Student: The target is a ribosomal protein eL8/eL30/eS12/Gadd45 domain-containing protein from Archaea, possibly one domain of a longer chain. Target sequence: MPEASQLAKILKDSMKGGKYLLGAKEVVSGMKGSRVILCTKSLPPRLGARVRSEAQRQEVPVVDLKATSSELARMLGRPFRVSVIALRSLGENELKQLQR
The binder is a 78-residue minibinder. Starting binder sequence: GEEKEIEKIINFVKNNEKDFEKQYGKLSELSEKEKKDVIRELFEKNKDFKSLSSSQKKEKGFLAIGRYRKRKEKKKKQ

Backbone model:
Amino acid sequence: MPEASQLAKILKDSMKGGKYLLGAKEVVSGMKGSRVILCTKSLPPRLGARVRSEAQRQEVPVVDLKATSSELARMLGRPFRVSVIALRSLGENELKQLQR
Amino acid sequence: GEEKEIEKIINFVKNNEKDFEKQYGKLSELSEKEKKDVIRELFEKNKDFKSLSSSQKKEKGFLAIGRYRKRKEKKKKQ
Repeated sequence: MPEASQLAKILKDSMKGGKYLLGAKEVVSGMKGSRVILCTKSLPPRLGARVRSEAQRQEVPVVDLKATSSELARMLGRPFRVSVIALRSLGENELKQLQR
Repeated sequence: GEEKEIEKIINFVKNNEKDFEKQYGKLSELSEKEKKDVIRELFEKNKDFKSLSSSQKKEKGFLAIGRYRKRKEKKKKQ
């Protein structure tokens, strides 16, 4: 798992084109075609189970972040908490970095 | 359609009411008409807004309603 500064760079770069989904409901319903799902440790277990079940079905890797949803929101400059992100555009090297 | 998208954006703000109120003020001080009008203005005056993803629209809508709420609070102090 990359350090916080490198994680922030990967996220910001991959999100520039608008090819991402934020939030458990959005991620579950729109997961098809995603390169990776990132789960914060703040994700409630019931929502986490739904995200992981759909990720297994769609064969999308899930990465567990050490960050809380509040920390992720701050990292991304969002005024609302972010518990789950689906990245739809991500380079293979960056994907490998997230999975380490 | 557009009205359905507007409702989804407003629902996103309501679902994140605690975060909204922490930064901008009470969401209950805004009528449904005020919230809808803010989002309609994004559709009308921002040529790229319509083509944004659902997540991006929700993010921009949250910010726009928040800025409106702050402006309304500032007017009350005058």
Where do they meet?

Tutor: On the target, the site combines a strand (Tyr20, Leu21, Leu22), the start of a helix (Lys25, Glu26) and loops holding Gly18, Arg78, Pro79, Phe80 and Arg81. So it offers greasy and aromatic surface, with charges of both signs around it.

The binder approaches with its helices 1 and 4. From helix 1, Phe12 and Asn16 rest against target Phe80, and Asp19 pairs with target Arg81. From helix 4, Ser55 and Gln56 sit by target Tyr20, Lys58 pairs with target Glu26, Glu59 reaches target Tyr20 and Arg78, and Phe62 and Leu63 cover target Pro79.

The structures are computed models, and every verdict on binding is a prediction resting on a modelled interface score, not a measurement.

Student: Could Phe12Leu cost the binder some of its grip on the target?

Tutor: Yes, the predicted grip loosens, and by a lot. The working design keeps Phe12. This helix 1 residue lies against target Phe80, while the leucine variant gives no binding pose reliable enough to read contacts from. A likely reason is that leucine is smaller and lacks the aromatic ring that suits another aromatic residue.

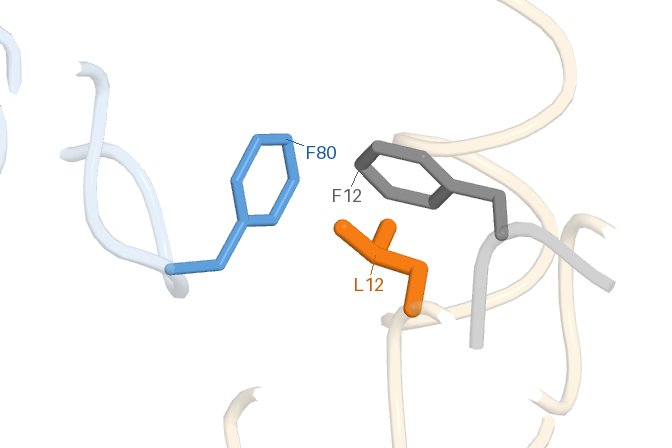
Phe12Leu beside target Phe80, with the old side chain in gray, the new one in orange and the target in blue. The close-ups each come from a single predicted structure, whose polar contacts are dashed; the discussion ignores those that don't recur across predictions.

Student: Give me a call on Ser55Thr, on helix 4: keep, cut, or indifferent?

Tutor: Keep; binding is predicted to improve, and Thr55 joins the working design. Ser55 touches target Tyr20, and its side chain hydrogen-bonds to the backbone of target Leu22. Thr55 gives up that hydrogen bond in the model but lies against Tyr20, Leu21 and Leu22. Threonine's extra methyl group probably helps by adding greasy contact along this strand.

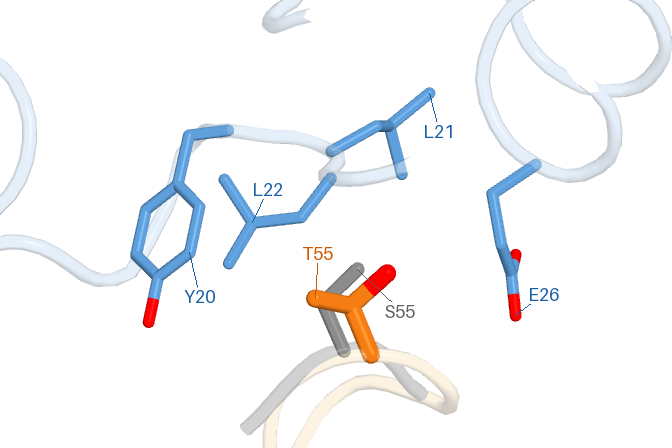
Ser55Thr near target Tyr20, Leu21, Leu22 and Glu26.

Student: Is Lys18Arg/Asp19Phe likely to strengthen binding?

Tutor: No, it probably weakens it, with a large predicted drop, so both original residues stay. They are neighbours on helix 1. Lys18 makes only slight contact with target Arg81, whereas Asp19 forms a salt bridge with it, hydrogen-bonds to its backbone and also touches target Phe80. The variant has no dependable pose. Phenylalanine cannot replace aspartate's negative charge, which may be much of the problem, but the swaps came together and neither can be blamed alone.

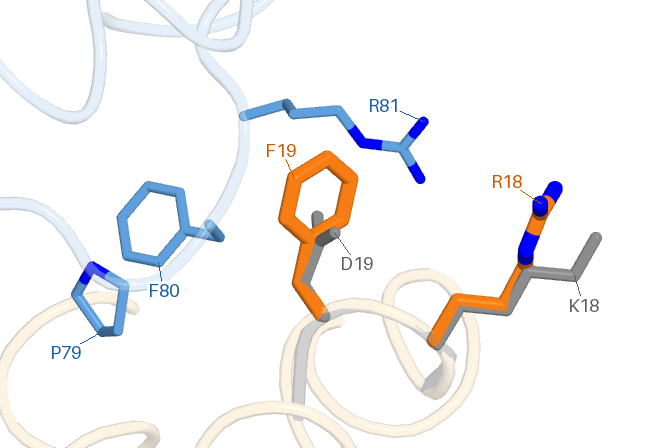
Lys18Arg/Asp19Phe laid onto the earlier design's pose, near target Pro79, Phe80 and Arg81.

Student: Could Gln56Glu give the binder a tighter hold on the target?

Tutor: No, a looser hold is predicted, and Gln56 stays. On helix 4, Gln56 lightly touches target Gly18 and Tyr20. Glu56 rests against Gly18 but loses the touch on Tyr20. That is a small change, and the contacts alone don't fully explain the result.

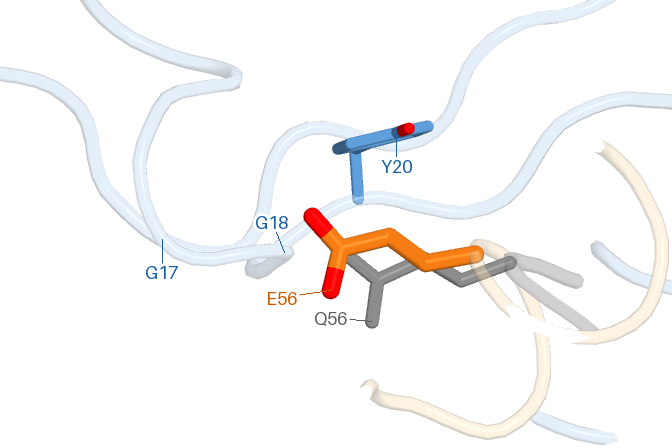
Gln56Glu near target Gly17, Gly18 and Tyr20.

Student: What happens to binding in the Lys18Glu/Leu63Ile variant?

Tutor: It likely goes up, and both swaps enter the working design. On helix 1, Lys18 only grazes target Arg81, while Glu18 forms a salt bridge with it. On helix 4, Ile63 covers target Pro79 much as Leu63 does. Replacing a like charge with an opposite one beside Arg81 is the plausible source of the gain, though the pair was not tested separately.

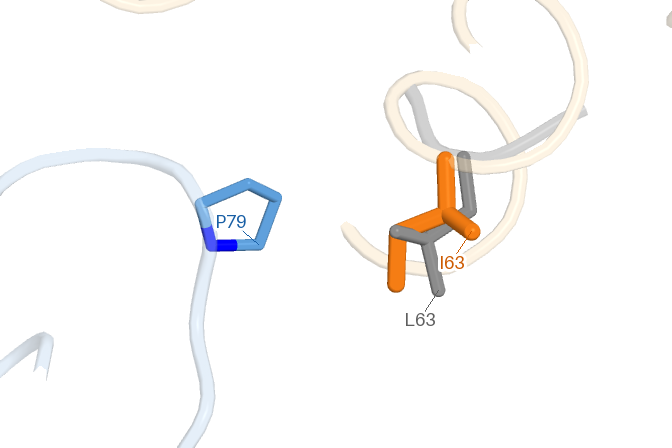
Leu63Ile, one of this variant's two swaps, against target Pro79.

Student: Could Phe62Leu cost the binder some of its grip?

Tutor: Yes, the grip is predicted to loosen, so Phe62 stays. From helix 4, Phe62 lies against both target Pro79 and Phe80. Leu62 keeps Phe80 but loses Pro79. Elsewhere, binder Asn16 gains contact with Phe80, while binder Gln23 loses its contact with Pro79. Leucine is probably too small, and lacks the flat ring, to cover both target residues.

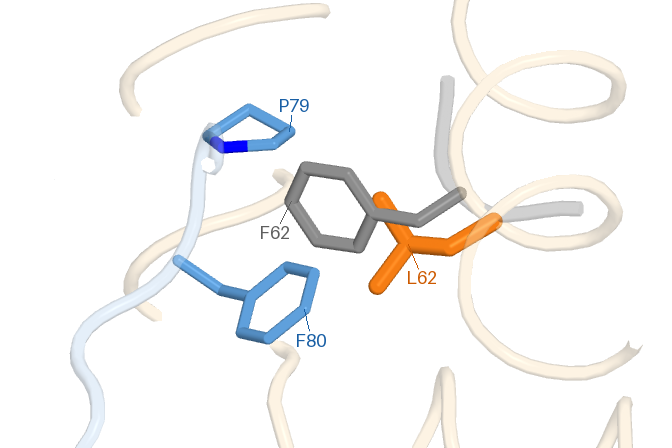
Phe62Leu near target Pro79 and Phe80.

Student: Give me a call on Tyr24Phe/Thr55Ser: keep, cut, or indifferent?

Tutor: Cut; binding is predicted to worsen, and Tyr24 and Thr55 remain. On helix 1, Tyr24 rests against target Pro79, and Phe24 touches it only lightly. On helix 4, Ser55 has just faint contact with target Tyr20, Leu21, Leu22 and Glu26, where Thr55 sits firmly on the first three. Losing threonine's methyl probably contributes, in line with the gain from Ser55Thr, but this variant doesn't show how much Tyr24Phe adds.

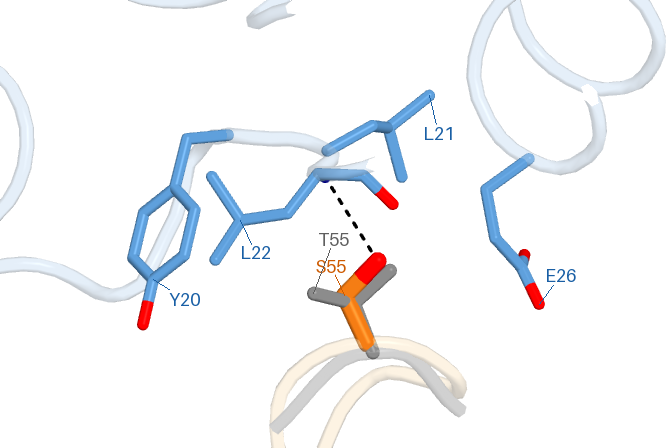
Thr55Ser, one of this variant's two swaps, near target Tyr20, Leu21, Leu22 and Glu26.

Student: Is Tyr24Phe/Glu59Ser likely to strengthen binding?

Tutor: No, it probably weakens it, and the predicted loss is large. The working design is unchanged. Glu59, on helix 4, does several jobs: it hydrogen-bonds to target Tyr20, forms a salt bridge with target Arg78 and lies against Tyr20, Leu22 and Phe80. Tyr24 touches target Pro79. No trustworthy pose emerges for the variant. Serine is short and uncharged, so it probably can't do glutamate's work, though Tyr24Phe may share the blame.

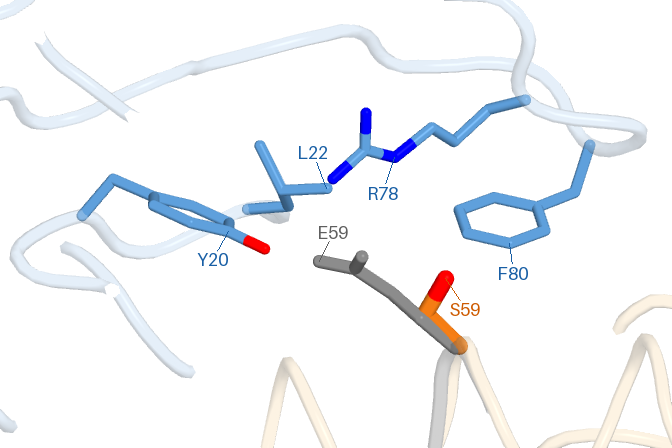
Glu59Ser, one of this variant's two swaps, laid onto the earlier design's pose near target Tyr20, Leu22, Arg78 and Phe80.

Student: Could Glu59Ser/Ile63Lys give the binder a tighter hold?

Tutor: No, a much looser hold is predicted, and neither swap is kept. Both residues are on helix 4. Glu59 has the contacts just described, and Ile63 covers target Pro79. Again the variant lacks a reliable pose. The likely costs are glutamate's lost charge at 59 and a charged side chain replacing a greasy one at 63, but the two effects can't be separated.

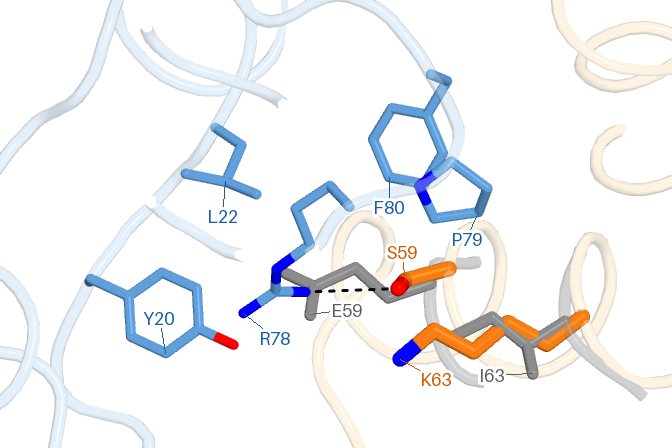
Glu59Ser/Ile63Lys near target Tyr20, Leu22, Arg78, Pro79 and Phe80.

Student: What happens to binding in the Glu59Lys/Phe62Leu variant?

Tutor: It likely goes down, and far down, so Glu59 and Phe62 stay. Glu59 pairs with target Arg78, and Phe62 lies against target Pro79 and Phe80. With both replaced, the model settles on no dependable pose. Lysine would put a positive charge where the target already has one, a probable source of repulsion. Phe62Leu alone is also predicted to hurt, so the loss can't be pinned on lysine only.

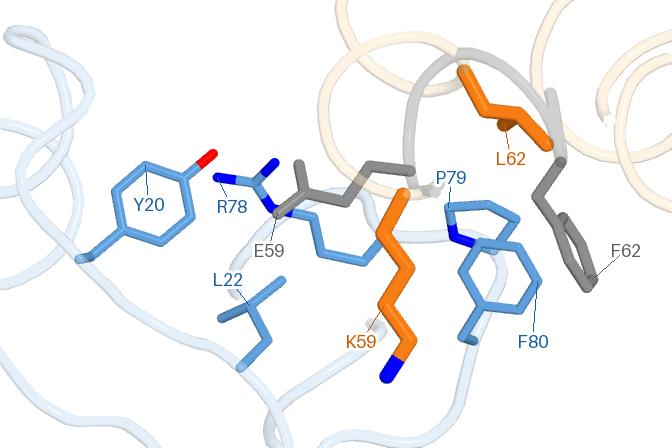
Glu59Lys/Phe62Leu near target Tyr20, Leu22, Arg78, Pro79 and Phe80.

Student: Could Phe43Tyr/Gln56Lys cost the binder some of its grip?

Tutor: Yes, the grip is predicted to loosen badly, and the working design keeps Phe43 and Gln56. Position 43, on helix 2, has no steady contact with the target before or after. On helix 4, Gln56 rests against target Gly18, whereas Lys56 sits close to target Arg78, another positive charge. Repulsion there may contribute, but the swaps weren't tested apart.

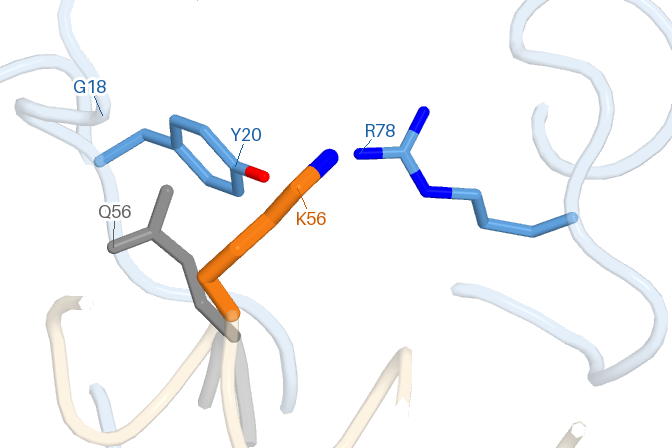
Gln56Lys, one of this variant's two swaps, near target Gly18, Tyr20 and Arg78.

Student: Give me a call on Lys58Ile/Arg69Tyr: keep, cut, or indifferent?

Tutor: Keep; binding is predicted to improve, and both swaps are carried forward. Both positions are on helix 4. Lys58 has a salt bridge with target Glu26, and Ile58 only skims that residue. Meanwhile binder Lys8, on helix 1, gains a salt bridge with Glu26. Position 69 has no steady target contact either way. One salt bridge replaces another, so the contacts don't clearly explain the gain, and neither swap can claim it.

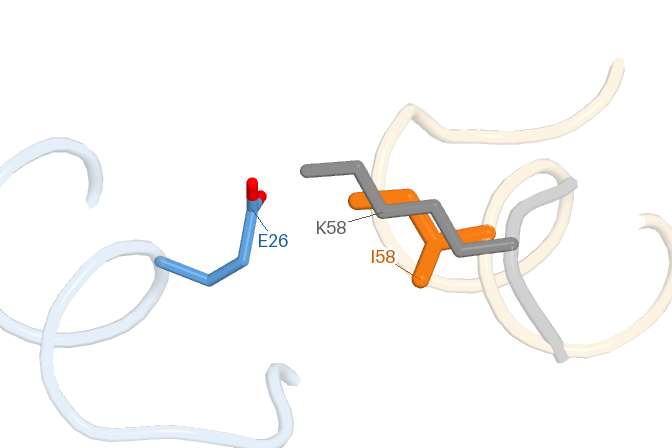
Lys58Ile, one of this variant's two swaps, near target Glu26.

Student: Now that the working design has changed, is Gln56Glu likely to strengthen binding?

Tutor: No, it probably weakens it here too, so Gln56 stays. This time Glu56 lies against target Gly18 and Tyr20, and its side chain hydrogen-bonds to the backbone of Gly18. Gln56 has only light contact with both. On contacts alone the variant looks richer, so they don't explain the predicted loss. An added contact is no guarantee of a better design.

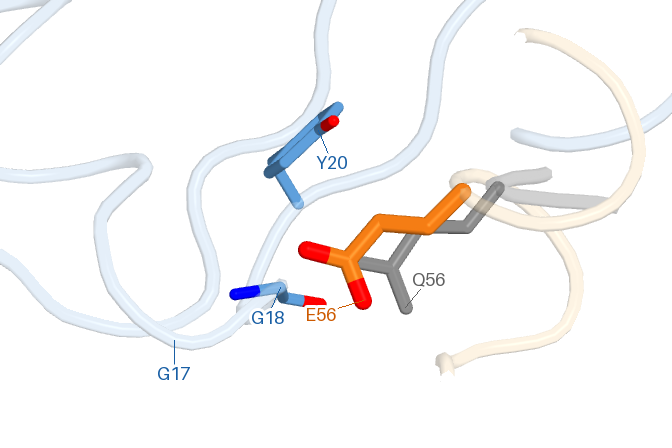
Gln56Glu, made in the updated working design, near target Gly17, Gly18 and Tyr20.

Student: Could Asn15Asp give the binder a tighter hold on the target?

Tutor: Yes, a tighter hold is predicted, and Asp15 joins the working design. On helix 1, Asn15 has no steady target contact, while Asp15 forms a salt bridge with target Lys25. On helix 4, the backbone of Thr55 also gains a hydrogen bond to target Glu26. The swap was made alone, so the gain belongs to it, and the new pairing of opposite charges is the probable reason.

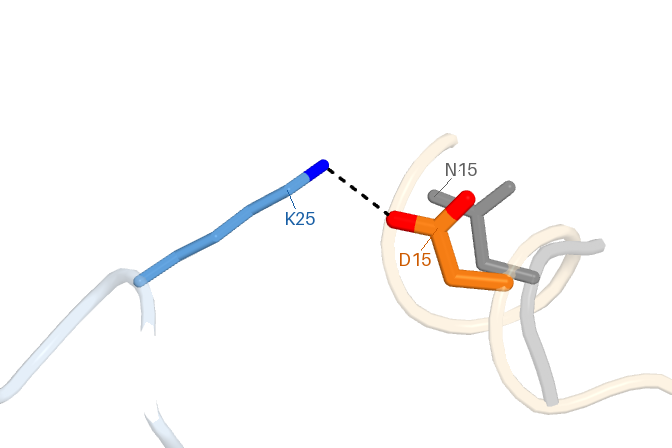
Asn15Asp near target Lys25.

Student: What happens to binding in the Thr55Val variant?

Tutor: It likely goes down, by a large margin, and Thr55 stays. Thr55 touches target Tyr20, Leu21 and Leu22, and hydrogen-bonds to target Glu26 through both its backbone and its side chain. Val55 keeps Tyr20 and Leu22 but loses Leu21 and both hydrogen bonds. Nearby, binder Ser54 loses its hydrogen bond to Glu26, and binder Ile58 its contact there. Valine is similar in size but has no hydroxyl, so the missing polar group is the likely cause.

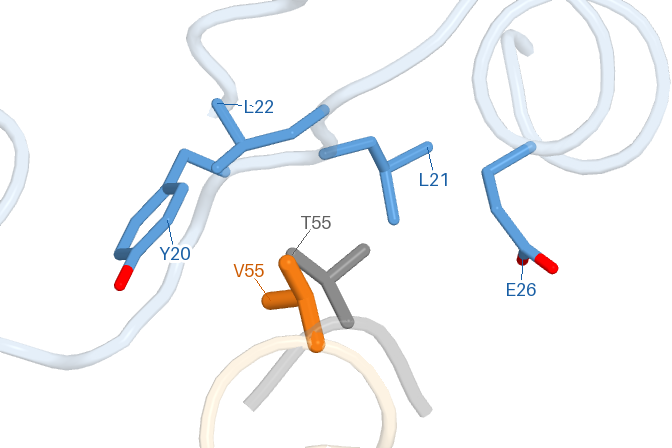
Thr55Val near target Tyr20, Leu21, Leu22 and Glu26.

Student: Could Asp19Ser cost the binder some of its grip?

Tutor: Yes, the grip is predicted to loosen, so Asp19 stays. On helix 1, Asp19 touches target Phe80 and Arg81, forms a salt bridge with Arg81 and hydrogen-bonds to its backbone. Ser19 keeps only the contact with Phe80. Serine has no charge to offer Arg81, which probably accounts for much of the loss.

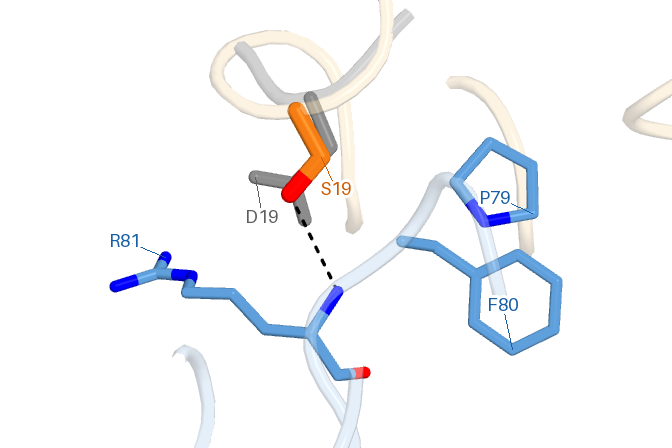
Asp19Ser near target Pro79, Phe80 and Arg81.

Student: Which design stands as the best, and what does it carry?

Tutor: It is the working design as it stood after Asn15Asp. It carries Asn15Asp, Lys18Glu, Ser55Thr, Lys58Ile, Leu63Ile and Arg69Tyr, and is predicted to bind far better than the start. Whether it really binds is unknown. Final binder sequence: GEEKEIEKIINFVKDNEEDFEKQYGKLSELSEKEKKDVIRELFEKNKDFKSLSSTQKIEKGFIAIGRYYKRKEKKKKQ

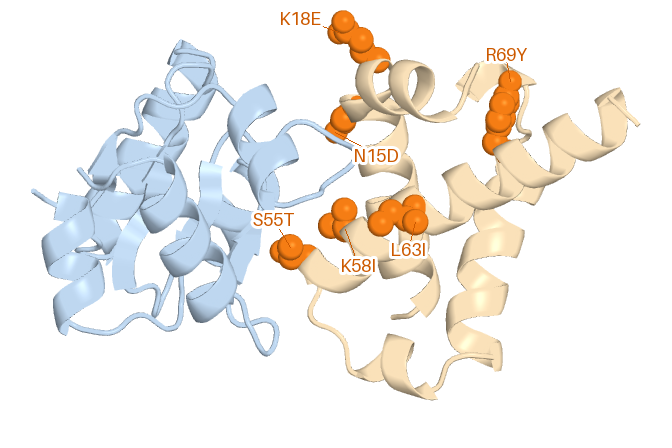
The whole final complex, with the target in pale blue, the binder in pale orange and the side chains that differ from the start as orange spheres.

Student: So what does this target want from a binder?

Tutor: The predictions favor negative charge on helix 1 facing the target's positive residues: Asp15 for Lys25, and Asp19 for Arg81. Glu18 also suits Arg81, though its gain came alongside Leu63Ile.

They favor aromatic rings at 12 and 62, against target Phe80 and Pro79; leucine loses ground at both. A greasy residue at 63 suits Pro79, while lysine there appeared only in a failing pair.

Position 55 favors threonine, which has both a methyl for the strand and a hydroxyl for Glu26. Serine lacks the first, valine the second. Glu59 looks central, linking Tyr20 and Arg78, though its replacements were always tested with another swap. At 56, neutral glutamine is favored over glutamate, for reasons the contacts don't show; lysine also fared badly, but in a pair.

What to avoid, then, is positive charge near Arg78 and Arg81, trimmed aromatics over Pro79 and Phe80, and trading away the polar group that meets Glu26. And judge a swap by more than its count of new contacts.